Biochemist: What is the target, and where does the binder sit on it?

Structural biologist: It is an alpha/beta hydrolase from Chryseobacterium, possibly just one domain of the protein. The binder is a nanobody, modelled against a helical stretch and a neighbouring strand. All the structures and outcomes here are computed rather than measured, with each effect coming from a comparison of predicted interfaces.

Biochemist: These are the sequences, each numbered consecutively along its chain, with no antibody numbering scheme.

Target: MKKQIDSLMKKGIKAGNITVVGTSQGGYIAQYVSYYEKNPQLKFVFIGATFKDDSPEKDKNFRLYGRILSITEKSDDGHVPLSQEQRFIRSDIKEFKEIELNTGLNHGFLFKALNDWIIPAKDWASRN

Starting nanobody: QVQLQESGGGLVQAGGSLRLSCAASGSSYRPYYMGWYRQAPGKQREFVAISREEKTLYAGSVKGRFTISRDNAKNTVYLQMNSLEPEDTAVYYCNVEVKKTAYWGQGTQVTVSA

The two are predicted to dock like this:
Amino acid sequence: MKKQIDSLMKKGIKAGNITVVGTSQGGYIAQYVSYYEKNPQLKFVFIGATFKDDSPEKDKNFRLYGRILSITEKSDDGHVPLSQEQRFIRSDIKEFKEIELNTGLNHGFLFKALNDWIIPAKDWASRN
Amino acid sequence: QVQLQESGGGLVQAGGSLRLSCAASGSSYRPYYMGWYRQAPGKQREFVAISREEKTLYAGSVKGRFTISRDNAKNTVYLQMNSLEPEDTAVYYCNVEVKKTAYWGQGTQVTVSA
């Protein structure tokens, strides 16, 4: 994923016009793309993608960069809002929005084309 | 067992200010994070601000207008809300973590009239 983003920018696509969307484990990967790119103009949408982690040996230097929308579902056990994840340092985030859905669908909310997450994600991608 | 007492909500005119408070009691342990969320009628609950390990994070919609602060001696978090807009109208919820357990306040209503 990082190589694809770097290639787009080498072709002249502005970072602010690139949005990385990740769901579940794809969202974990997208978080590491945010960290390794360190570009404040890149946009990210993390959907059902924040894992609870209580290991003290996780990457303590991990930081998120860029413009981040985090979408979580209240009924989705084992996933927590990104703003509450203890291992992340978010001091370098340029812009942040987080919403919590209450669909009752557990992790299954990702398998339905719900406006509850599609509309916020589309709006985030369209931001200047 | 942690109890949260929120205060400071109310009705203000657009452009006005309010200061919310949330005091955590019932534990000898200092909260790891303390923060604020809000929910307007018919909308999803959204993150407002969090204070964690001397770091702060704000939602983009409130950055520059709202300020979170903590008094660790009192286990109290504050949200100073300036330049309030009608879009800030919501129930504001305190959220804290003590010993890896998250706790939520009952909410305090903030209403911003045009």

Call the best design at any point the template. How does the starting one meet the target?

Structural biologist: Largely through its framework. Binder R45, F47 and G60 make backbone-to-backbone hydrogen bonds with target E100, E98 and F96, respectively. R45 also forms a salt bridge with E100, although it lies near the target's positive K74. At the helix, binder Y33, Y37 and N95 hydrogen-bond to target Q84, and binder R52 to the backbone of target E85.

Biochemist: What does Y33T+Y58L do to the nanobody?

Structural biologist: Predicted binding is weaker. In the template, Y33 in CDR1 lies against target Q84 as well as hydrogen-bonding to it, while Y58 in CDR2 only grazes target F96. The new design cannot be placed reliably on the target. Threonine may be too short to replace the ring at Q84, but the effects of the two changes cannot be separated here.

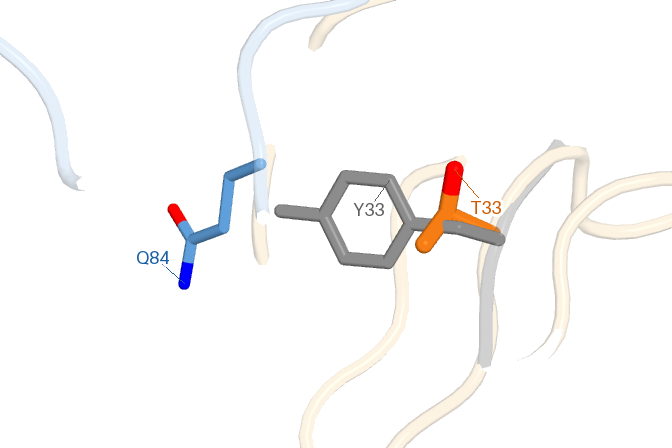
Y33T beside target Q84, with the variant laid onto the template's pose, the old side chain in gray, the new one in orange and the target in blue. In every panel, a dashed line is a polar contact in that particular model; the text counts only contacts that most of the models share.

Biochemist: And Y29D, also in CDR1?

Structural biologist: That design is predicted to bind worse. Y29 has no consistent contact with the target, and with aspartate there the nanobody's position becomes uncertain. The contacts do not explain this loss.

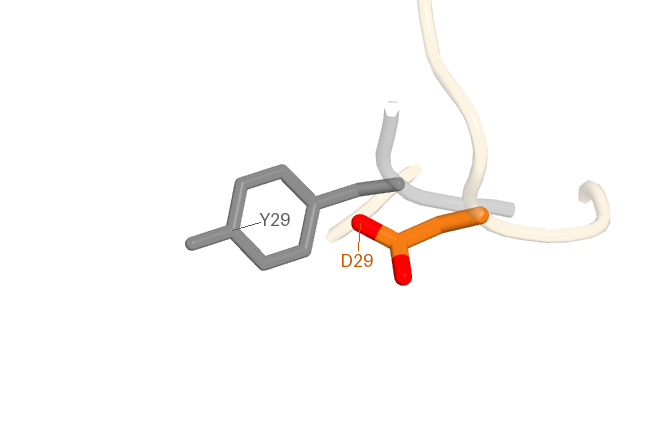
Y29D, with no target residue close enough to be drawn.

Biochemist: What about R52Y in CDR2?

Structural biologist: Predicted affinity decreases sharply. R52 hydrogen-bonds to the backbone of target E85, and the tyrosine design has no dependable binding arrangement. Arginine carries hydrogen-bond donors at the end of a long, flexible chain, well suited to reaching a backbone carbonyl. A rigid ring probably cannot reproduce that geometry.

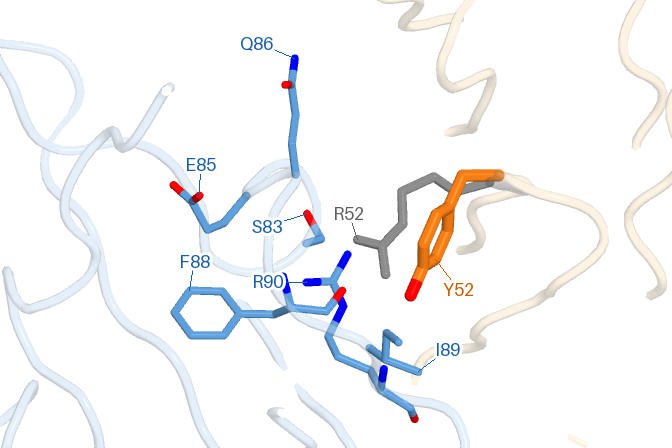
R52Y laid onto the template's pose, with target S83, E85, Q86, F88, I89 and R90.

Biochemist: How does E97L in CDR3 fare?

Structural biologist: It is predicted to be damaging, so the starting design remains the template. Binder E97 only brushes target Q84 and Q86, and where the leucine design sits is unclear. A hydrophobic group may be a poor neighbour for those polar amides, though such faint contacts are thin evidence.

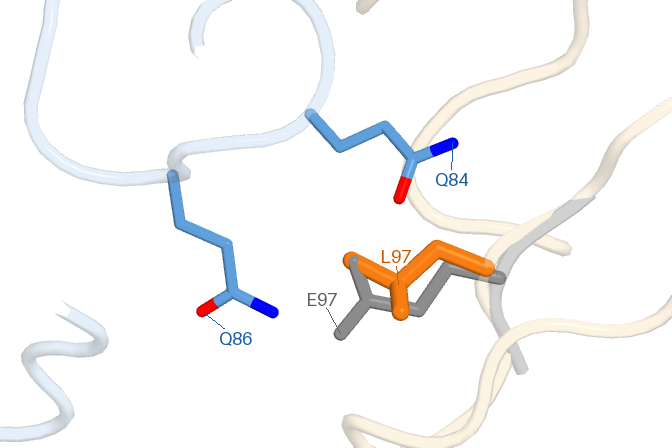
E97L laid onto the template's pose, with target Q84 and Q86.

Biochemist: What happens with Y32D+K55R?

Structural biologist: Predicted binding is much stronger, and this becomes the template. In CDR1, Y32 rests against target Q86, whereas D32 has no stable partner. In CDR2, K55 hardly reaches target S91, whereas R55 lies against target I89 and R90. Binder E53 also gains contact and a hydrogen bond with Q86, while binder F47 loses its packing against target E98.

Arginine's broad, flat end may give the helix more surface to rest on, and removing the tyrosine may open Q86 to E53. Either change, or both, could account for the gain.

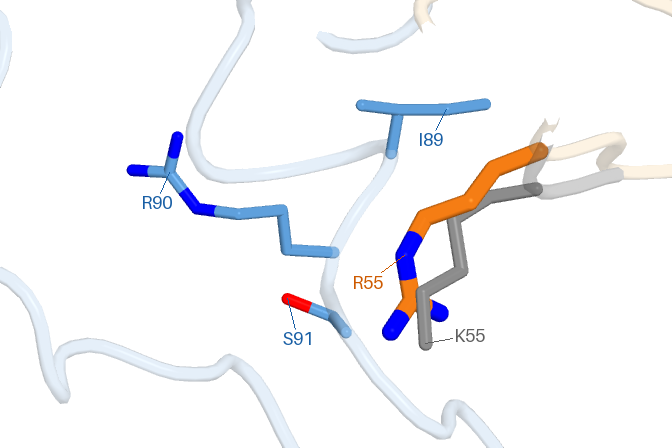
K55R with target I89, R90 and S91.

Biochemist: On that template, what does T56A do?

Structural biologist: Predicted affinity increases, and the change is carried forward. This CDR2 position only skims target I89 with either side chain, so the differences lie around it. Binder F47 and I50 gain contact with target F88, and binder E53 with I89. Meanwhile I50, R55 and L57 give up packing against target Q84, R90 and F96, respectively. The smaller residue may let the loop settle toward the hydrophobic F88 and I89.

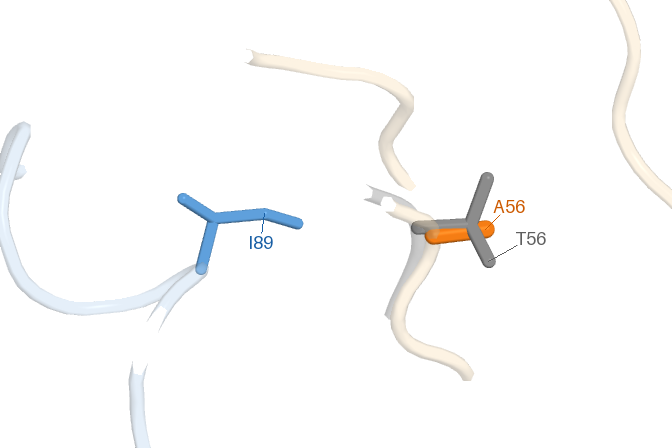
T56A with target I89.

Biochemist: What is the result of R52T+N95L?

Structural biologist: This is expected to be a much weaker binder. In the template, R52 hydrogen-bonds to the backbone of target Q84 and E85 and lies along Q86 and I89, while N95 in CDR3 hydrogen-bonds to Q84. No trustworthy placement emerges for the new design. Threonine lacks arginine's reach and leucine's side chain cannot hydrogen-bond, so both are plausible causes.

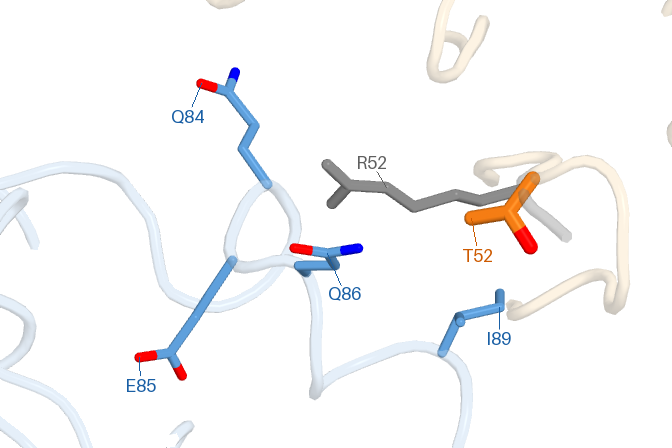
R52T laid onto the template's pose, with target Q84, E85, Q86 and I89.

Biochemist: And Y33F+L57Y?

Structural biologist: The pair is predicted to bind far worse. F33 still leans on target Q84 but has no hydroxyl for the hydrogen bond. In CDR2, Y57 keeps leucine's contacts with target F88 and I89 and adds a hydrogen bond to the I89 backbone. However, binder I50, R52 and E53 lose their packing against F88, Q86 and I89, respectively. The missing hydroxyl could be responsible, or the larger ring at 57 could be displacing its neighbours. A new hydrogen bond does not guarantee a better interface.

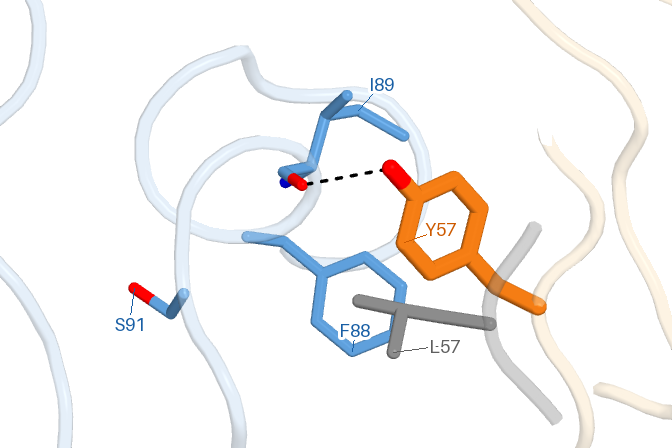
L57Y with target F88, I89 and S91.

Biochemist: What does I50F in CDR2 do?

Structural biologist: It is predicted to be severely damaging. I50 sits against target F88, and with phenylalanine the complex is no longer well defined. Aromatic rings can pair favorably, but this spot probably has too little room for another.

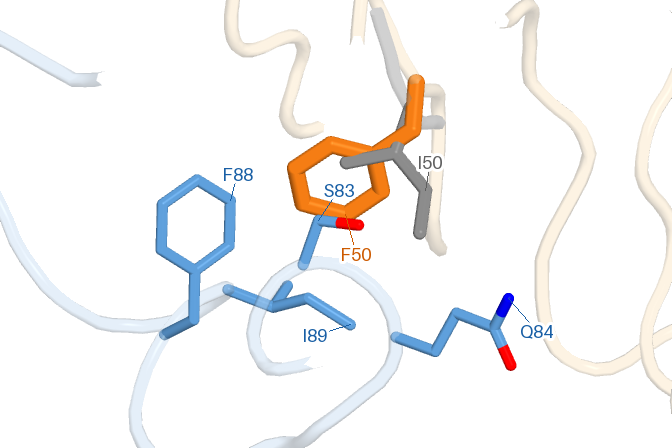
I50F with target S83, Q84, F88 and I89.

Biochemist: How about L57M?

Structural biologist: That design is predicted to bind better and becomes the template. Methionine retains the contacts with target F88 and I89 and extends to target I93, although binder E53 no longer presses against I89. An unbranched, flexible side chain seems able to follow this hydrophobic surface farther than leucine does.

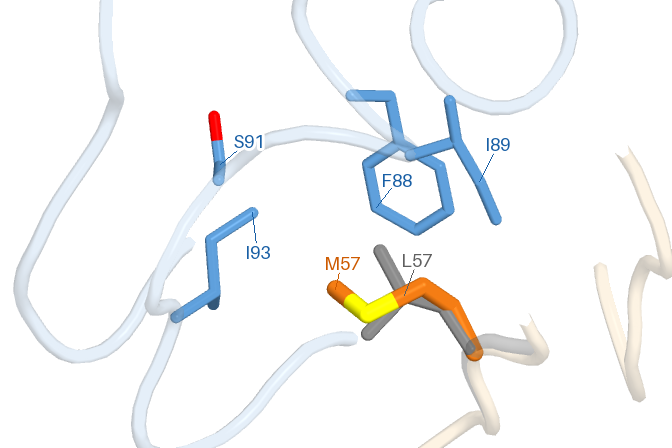
L57M with target F88, I89, S91 and I93.

Biochemist: And A59I, a little farther along CDR2?

Structural biologist: Predicted binding is much weaker. A59 makes only glancing contact with target F96, and the isoleucine design finds no convincing position. Because the adjacent binder G60 hydrogen-bonds to the F96 backbone, a bulky branched residue might push those backbones apart.

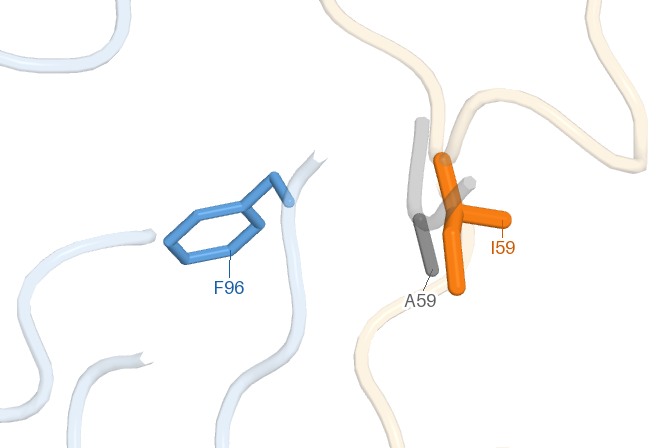
A59I with target F96.

Biochemist: What does Y33T do alone on the current template?

Structural biologist: Predicted affinity decreases greatly. Tyrosine's packing and hydrogen bond with target Q84 disappear, and threonine makes no lasting contact. The effects spread: binder I50 shifts from target F88 to Q84, and binder R45 loses its salt bridge with target E100. R45 also leaves the like charge of target K74, binder Q44 meets E100, and binder R55 hydrogen-bonds to the backbone of target S91, but these do not compensate. This suggests that Y33 helps set the orientation of the whole nanobody.

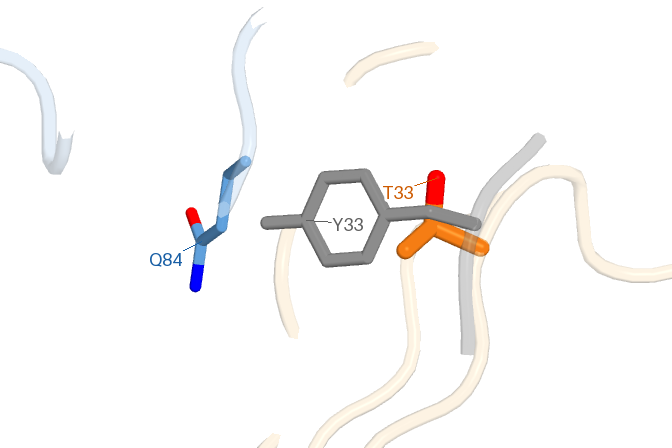
Y33T with target Q84.

Biochemist: What about R52A+E53Q?

Structural biologist: It is expected to be a weaker binder. A52 still touches target I89 but loses arginine's contact with Q86 and its hydrogen bond to the Q84 backbone. Q53 forms a hydrogen bond to Q86, where E53 only grazes Q86 and R90. Binder R55 gains a hydrogen bond to the backbone of target S91, but binder I50 and M57 lose their hold on target F88 and I93, respectively. Removing arginine is the likelier cause, given the other designs that replace it, though this pair does not isolate it.

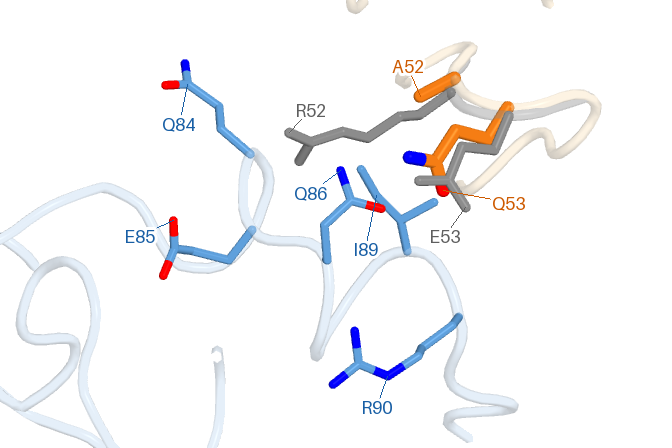
R52A+E53Q with target Q84, E85, Q86, I89 and R90.

Biochemist: How does N95S fare?

Structural biologist: It is predicted to be tolerated, with essentially no difference, so the template keeps N95. Asparagine hydrogen-bonds to target Q84, while the shorter serine scarcely reaches it. That bond appears dispensable, perhaps because binder Y33 and Y37 also engage Q84.

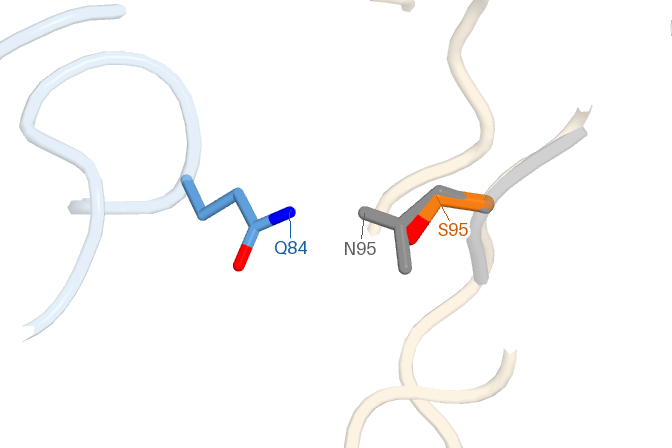
N95S with target Q84.

Biochemist: And E53D?

Structural biologist: Predicted affinity is about the same, and the template stays as it is. E53 has marginal contact with target Q86 and R90, and D53 with Q86 alone. Shortening a loosely engaged side chain while keeping its charge probably disturbs little.

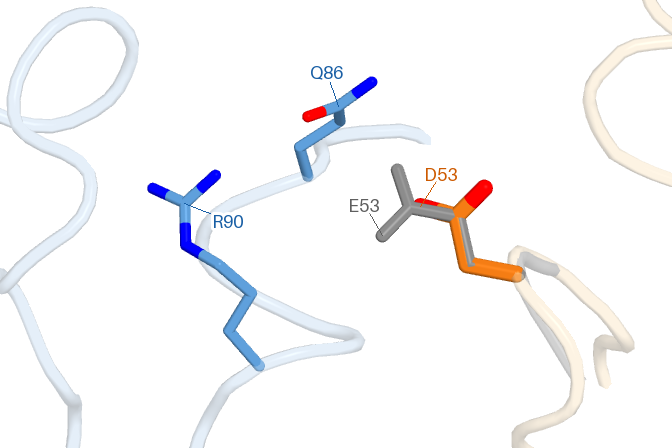
E53D with target Q86 and R90.

Biochemist: Which design is best overall?

Structural biologist: The one carrying Y32D+K55R+T56A+L57M. It is predicted to bind far better than the starting nanobody, and its interface is modelled with confidence.

Final nanobody: QVQLQESGGGLVQAGGSLRLSCAASGSSYRPDYMGWYRQAPGKQREFVAISREERAMYAGSVKGRFTISRDNAKNTVYLQMNSLEPEDTAVYYCNVEVKKTAYWGQGTQVTVSA

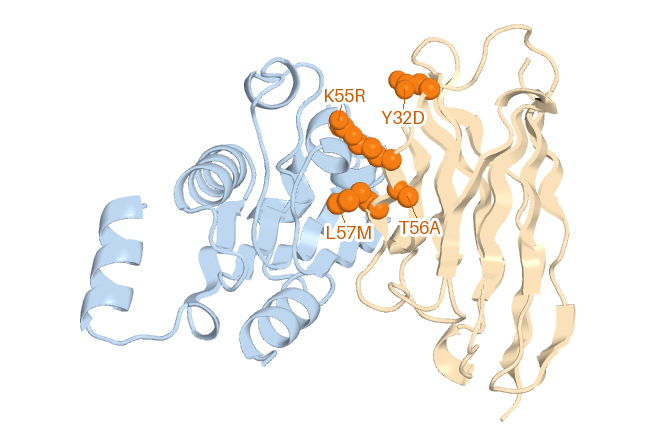
The whole final complex, with the target in pale blue, the binder in pale orange and the side chains that differ from the start as orange spheres.

Biochemist: So what does this target want from a binder?

Structural biologist: The predictions favor a binder that engages both strand and helix. Binder R45, F47 and G60 supply backbone hydrogen bonds along the strand, although no change tests those positions. Around target Q84, the favored residues are tyrosine at binder 33, for packing and hydrogen bonding, and arginine at 52, to reach the backbone.

On the hydrophobic surface of target F88, I89 and I93, they favor isoleucine at binder 50 and flexible methionine at 57, with a small alanine at 56. Arginine at 55 and aspartate at 32 are supported only as a pair. There is some freedom at 95, for asparagine or serine, and at 53, for either acidic residue.

They argue against replacing binder Y33 or R52, putting phenylalanine at 50, or enlarging A59 to isoleucine. Y29D and E97L are also disfavored, so a residue with little target contact is not necessarily free to change.